The target was dihydrofolate reductase: MLGGKRITLIAAMARNRAIGRDGGLPWHLPRELKHFKAITLGHAIVMGRRTWESIGRPLPGRQNIVVSRDRSFLAGGCDVADSLERAVSLARGAEVMIIGGGQLYAEALAHADRMVLTVVDCEPAADTWFPPWREQEWRETLLRTERADDSNPLDYRVIELTRRSGPDETSPVPGTADRPPA

The starting design was a 65-residue minibinder: LDAFREAASPDEAVEAARRWHERNRERFEGLPFGANLRDYVRHEQEAGRREQSFEALIREYLDLL

The two are predicted to dock like this:
């Protein structure tokens, strides 16, 4: 929760948590982009400046909010905020979706109530990563598994993580989750 | 060239798509030829979708947004 709003992180990452290299994605998965669109439609989406520059336009059917500390930064068709807290205050509705990049995910993780993560079966070279999380703080649910095909050349799975409500929840069951950090 | 089939490499396909997009900018107002579109073109060429026109490819990309 932040500013009385539910915070959800939406990300696609590799097994090593890679999310980007040189301003682009390290994979090509059009079907995952369709998933991203379907889950974000009708919501406020919050992104960093680099993520917005990679997309290049406001995403239709969503309130687009860009976080930048550069006072001269303008993004047509978007709200601009100088902080995550300010971005959340501008967001319409009860749920705010954080869509990247790595610094914004890391800042938002402490406030996140939910994460929906696509885990792509690769370990690419990267310069940007999704932040590590404490597995005992989160309940993991497998939403689906997708096999590679001609148009989507990598296997992936989609998981939902919901923050546990307190110390009376037991430790997470050890599972087939992503390779643990270190 | 308005299709992938004659490009010798992904880099040639990207440059051809970029030039085609520049000539046809009015049809795609509000969409720059940025890194995500560049990478989409590159990966589609690598996957062997050489029979598509650049217009069809760019419109597919827009439908994903």
């Amino acid at each position: 929760m932040l500013g009385g709003k539910r915070i959800t992180l939406i990300a696609a990452m590799a097994r090593n948590r890679a999310i980007g290299r040189d301003g682009g994605l390290p994979w090509h998965l059009p079907r995952e982009l369709k998933h991203f669109k379907a889950i974000t439609l009708g919501h406020a989406i919050v992104m960093g400046r680099r993520t917005w520059e990679s997309i290049g336009r406001p995403l239709p059917g969503r309130q687009n909010i860009v976080v930048s500390r550069d006072r001269s930064f303008l993004a047509g068709g978007c709200d601009v905020a100088d902080s995550l807290e300010r971005a959340v205050s501008l967001a319409r509705g009860a749920e705010v979706m954080i869509i990247g990049g790595g610094q914004l995910y890391a800042e938002a993780l402490a406030h996140a109530d939910r994460m929906v993560l696509t885990v792509v079966d690769c370990e690419p070279a990267a310069d940007t990563w999704f932040p590590p999380w404490r597995e005992q703080e989160w309940r993991e649910t497998l939403l689906r598994t997708e096999r590679a095909d001609d148009s989507n050349p990598l296997d992936y799975r989609v998981i939902e993580l919901t923050r546990r409500s307190g110390p009376d929840e037991t430790s997470p069951v050890p599972g087939t989750a992503d390779r643990p950090p270190a | 060239l308005d299709a992938f089939r004659e490009a010798a490499s992904p880099d040639e396909a990207v440059e051809a798509a970029r030039r085609w997009h520049e000539r046809n900018r009015e049809r795609f107002e509000g969409l720059p030829f940025g890194a995500n579109l560049r990478d989409y073109v590159r990966h589609e060429q690598e996957a062997g979708r050489r029979e598509q026109s650049f217009e069809a490819l760019i419109r597919e990309y827009l439908d994903l947004l």

The site combined target loops bearing G23, H28, R57 and R62 with helical stretches around L33 and S54. The binder laid its second helix along target G23, S54 and H28, the preceding loop against G56 and R57, and its C-terminal leucines against P30, L33, K34 and L59. All structures and effects described here were computed, not measured.

## Step 1: E44Q, D63P

Relative to the starting baseline, E44Q with D63P was predicted to bind worse. Binder E44 had hydrogen-bonded to target H28, and binder D63's backbone to target K37. The variant could not be placed reliably, though proline may have distorted the third helix.

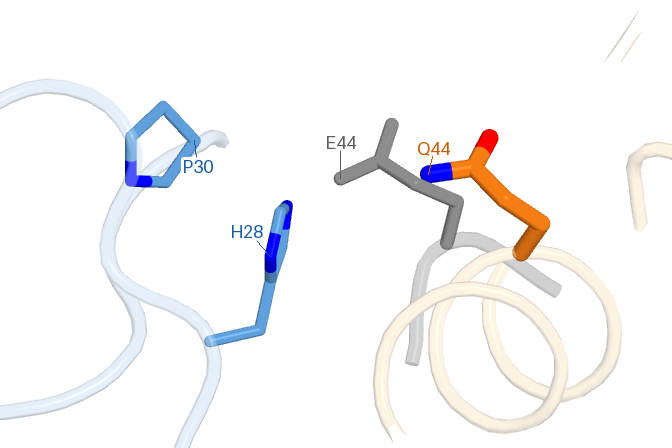
E44Q beside target H28 and P30, with the old side chain gray, the new one orange and target residues blue. The close-ups each come from a single predicted structure, whose polar contacts are dashed; the discussion ignores those that don't recur across predictions.

## Step 2: L31I, L64V

L31I with L64V was expected to disfavor complex formation. Binder L31 had rested on target R57, and binder L64 on target P30, L33 and K34. No dependable arrangement emerged; perhaps β-branched side chains fitted these surfaces less well.

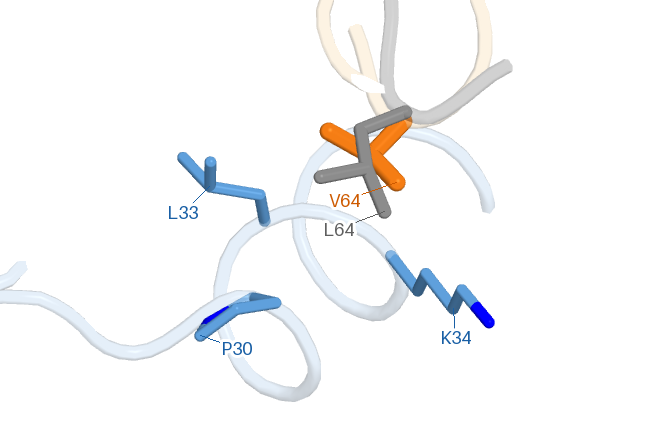
L64V beside target P30, L33 and K34.

## Step 3: A35P, N36F, A47L

For the A35P, N36F and A47L variant, predicted affinity declined. Binder A35 had touched target G23, while binder A47 had no regular partner. Phenylalanine could not reproduce binder N36's side-chain hydrogen bond to target S54's backbone, but the uncertain geometry left the cause open.

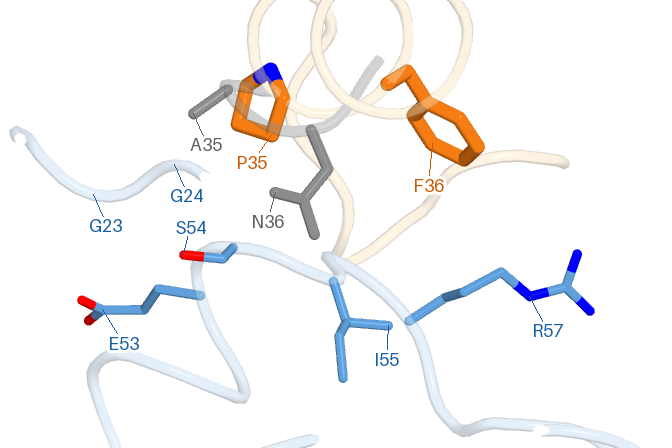
N36F and A35P, overlaid on the earlier pose, near target G23 and S54.

## Step 4: G30W, E44L, Y61L

Relative to the baseline, G30W, E44L and Y61L together were predicted to weaken binding. Binder G30 had lacked a steady contact, and binder Y61 had only grazed target I55. Removing the carboxylate that bonded target H28 may have mattered, although the variant's placement was unresolved.

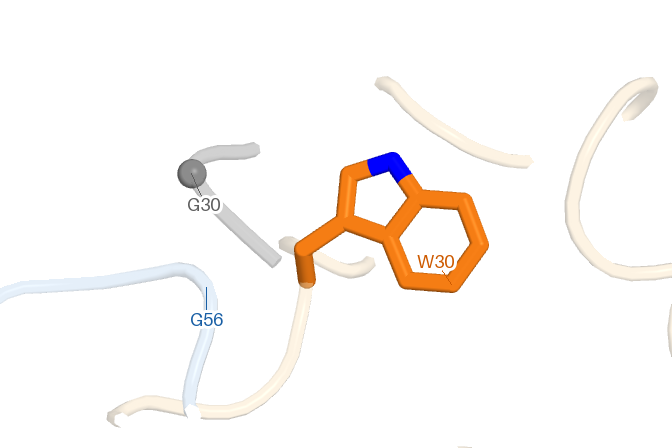
G30W, overlaid on the earlier pose, near target G56.

## Step 5: A35P, L65F

A35P with L65F was expected to favor complex formation, and this became the baseline. Binder P35 kept alanine's contact with target G23. Where leucine had leaned on target L59, the larger phenylalanine also reached L33, F36 and I55, a hydrophobic patch, while retaining its backbone bond to target R62. Hydrogen bonds also appeared from binder N36 to target L25 and S54, and from binder L62's backbone to target R57. Either change could have contributed.

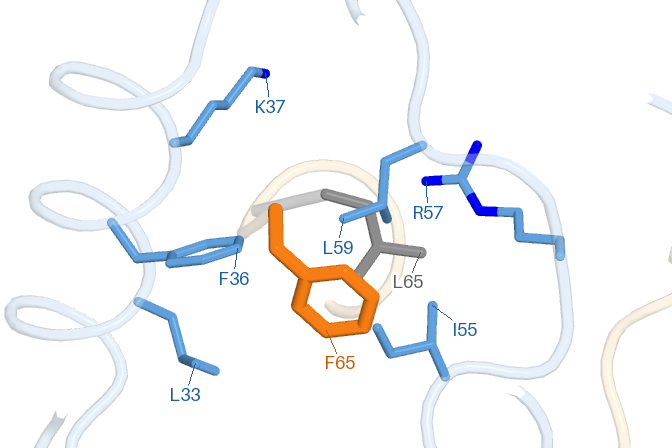
L65F among target L33, F36, I55 and L59.

## Step 6: L31I, F65R

For the L31I and F65R variant, predicted affinity declined sharply. Binder L31 had only brushed target I55 and G56. Arginine plausibly brought unwelcome charge to the hydrophobic patch near target R57, but there was no trustworthy complex to inspect.

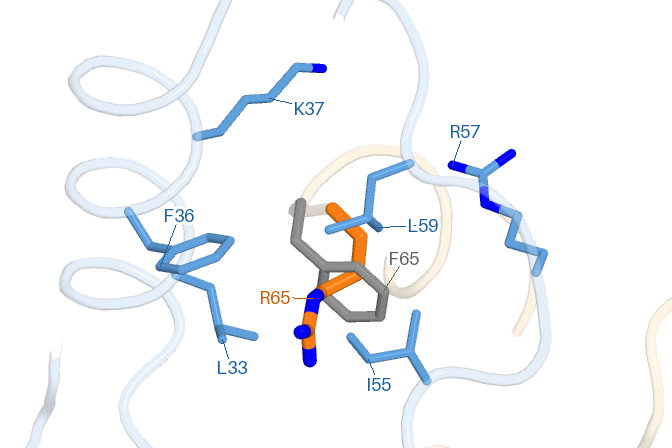
F65R among target L33, F36, R57 and L59.

## Step 7: P32A, Y40A, F65T

Relative to the baseline, the variant with P32A, Y40A and F65T was predicted to bind far better, and all three changes were kept. Binder A32, which had the amide hydrogen proline lacks, gained a backbone-to-backbone bond with target G56. Binder A40 gave up most of tyrosine's contact with target H28. Binder T65 traded the ring's hydrophobic packing for a hydrogen bond to target R57, keeping the backbone bond to R62. Binder P35 and N36 settled against target S54. This closer fit may have outweighed the losses, including binder D63's salt bridge to target K37.

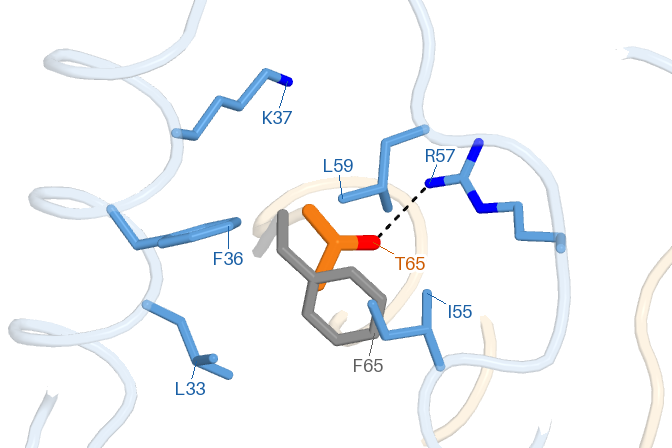
F65T among target L33, F36, R57 and L59.

## Step 8: R38K, R49Y

R38K with R49Y was expected to disfavor complex formation. Binder Y49 preserved the hydrogen bond to target D150's backbone, but binder K38 lost arginine's hold on target D22, suggesting that the guanidinium's reach mattered. Binder E44's bond to target H28 also disappeared.

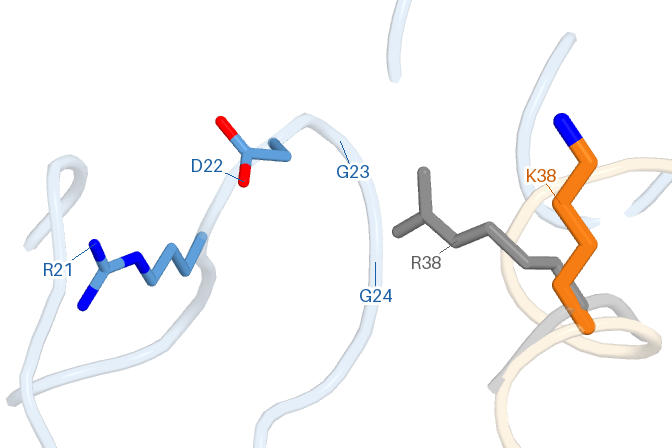
R38K beside target R21, D22, G23 and G24.

## Step 9: N36M, H43S, Q52R

For the N36M, H43S and Q52R variant, predicted affinity improved, making it the baseline. Binder M36 kept the backbone bond to target S54 and extended its packing to I55, a plausible benefit of a flexible, nonpolar side chain. Binder S43 lost target W27 but stayed on H28, where binder A40 now packed and binder E44 lost its bond. Binder R52 found no consistent partner. No change was tested alone.

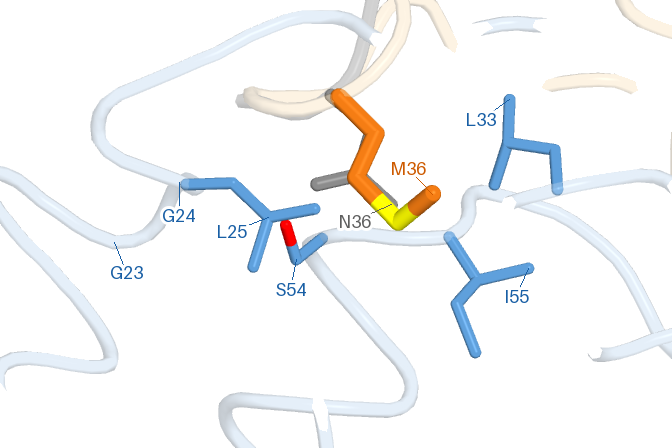
N36M near target L25, S54 and I55.

## Step 10: A32N, A40V, L62F

Relative to the baseline, the variant with A32N, A40V and L62F was predicted to bind far worse. The bulkier residues kept their respective contacts with target G56, H28 and R57, so the contacts did not explain the drop.

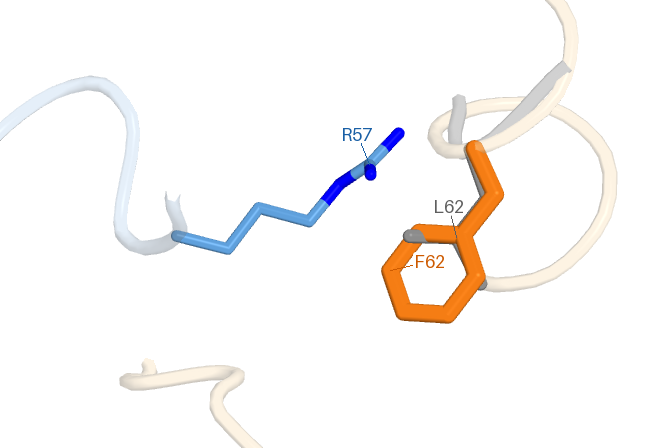
L62F beside target R57.

## Step 11: G30H, Y61I, L62E

G30H, Y61I and L62E together were expected to disfavor complex formation strongly. Binder G30 had skimmed target G56 and R57, binder Y61 had bonded target I55's backbone, and binder L62 had lain against target R57. Losing the hydroxyl or leucine's packing may have hurt, though no convincing pose emerged.

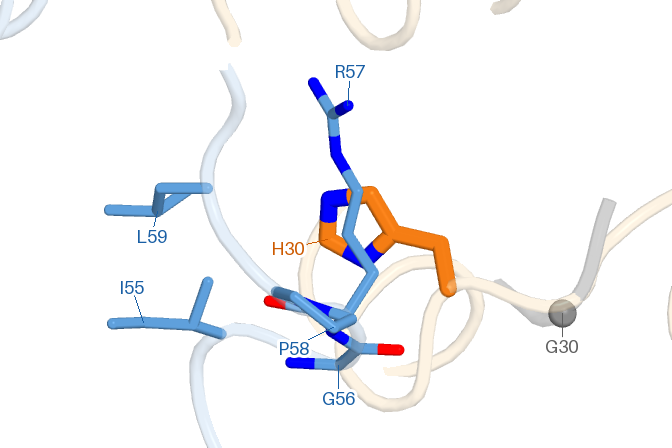
G30H, overlaid on the earlier pose, near target G56 and R57.

## Step 12: G34R, R49F, L62E

For the G34R, R49F and L62E variant, predicted affinity declined steeply, and the docking was uncertain. Binder G34 had lightly touched target E53 and S54, perhaps leaving little room for arginine. Phenylalanine lacked a side-chain donor for target D150's backbone, and glutamate again replaced the leucine on target R57.

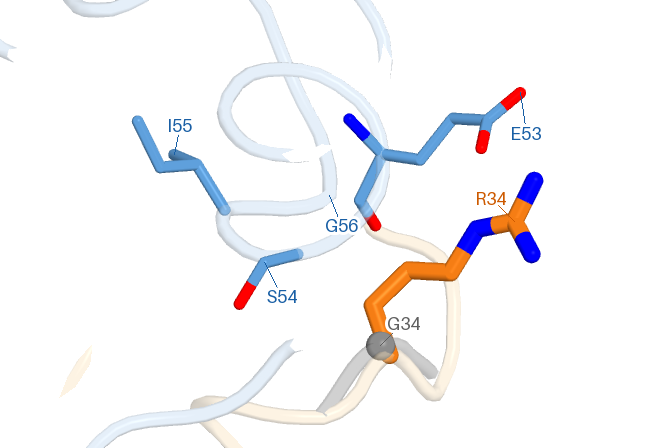
G34R beside target E53 and S54.

## Step 13: L31Q, R38Y

Relative to the baseline, L31Q with R38Y was predicted to bind far worse. The polar glutamine scarcely reached target R57, and neighboring binder A32 lost its bond and packing with target G56, suggesting that leucine had steadied this loop. Binder Y38 also let go of target D22, although binder D39 gained packing against target L25.

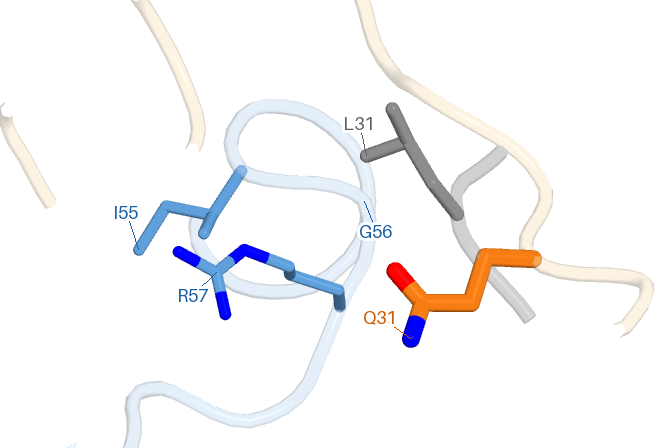
L31Q beside target I55, G56 and R57.

## Step 14: S43T, L62D, T65D

S43T, L62D and T65D together were expected to disfavor complex formation strongly. Binder S43 had contacted target H28, while binder L62 and T65 had both engaged target R57. Without a reliable structure the cause stayed unclear, but opposite charge alone seemed insufficient to hold that arginine.

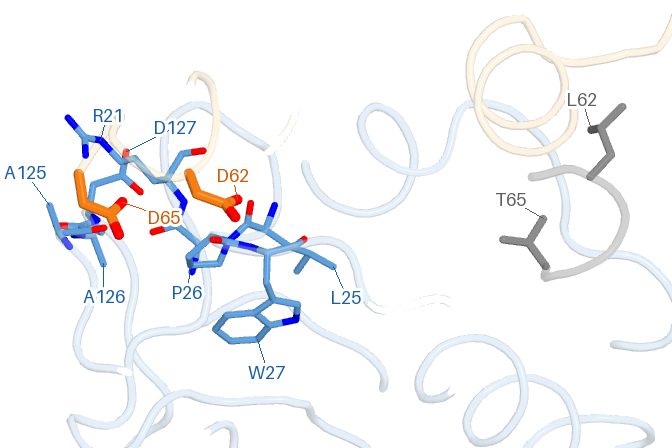
T65D and L62D, overlaid on the earlier pose, with target R21, L25, W27 and D127.

## Step 15: L31V, A40P, Y61S

For the L31V, A40P and Y61S variant, predicted affinity declined greatly. The replaced residues had engaged target R57, H28 and I55, respectively. Valine and serine may have fallen short, and proline may have bent the second helix, but the placement was too doubtful to tell.

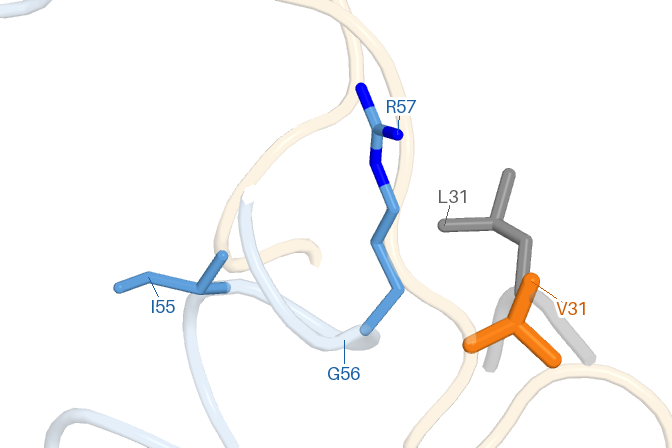
L31V, overlaid on the earlier pose, near target I55, G56 and R57.

## What the predictions favored

The best design combined steps 5, 7 and 9 and was predicted to bind far better than the start: LDAFREAASPDEAVEAARRWHERNRERFEGLAFGPMLRDAVRSEQEAGRRERSFEALIREYLDLT

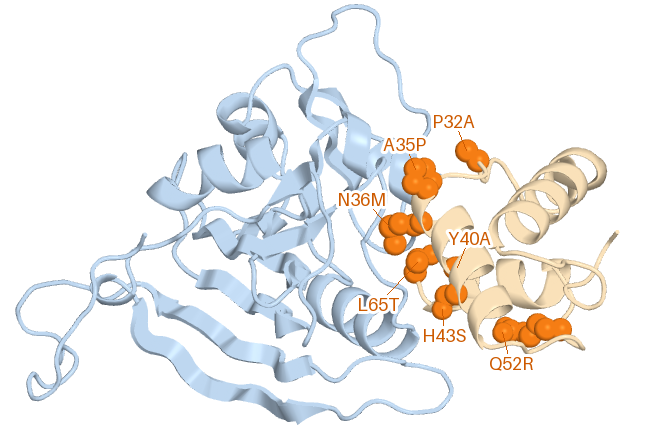
The final complex, with the target pale blue, the binder pale orange and changed side chains as orange spheres.

The predictions favored a close fit along target S54 to R57. On the binder, that meant leucines at 31 and 62, a small backbone-bonding residue at 32, proline at 35, flexible nonpolar methionine at 36, and hydroxyl-bearing Y61 and T65. Around this core, small binder residues at 40 and 43 met target H28, binder L64 covered target P30, L33 and K34, and binder R38, D39 and R49 bonded the target backbone at D22, L25 and D150.

Since changes always came in groups, the cautions remained inferences. The predictions argued against replacing binder L31, R38, Y61 or L62, putting charge at 62 or 65, or placing proline at 40 or 63.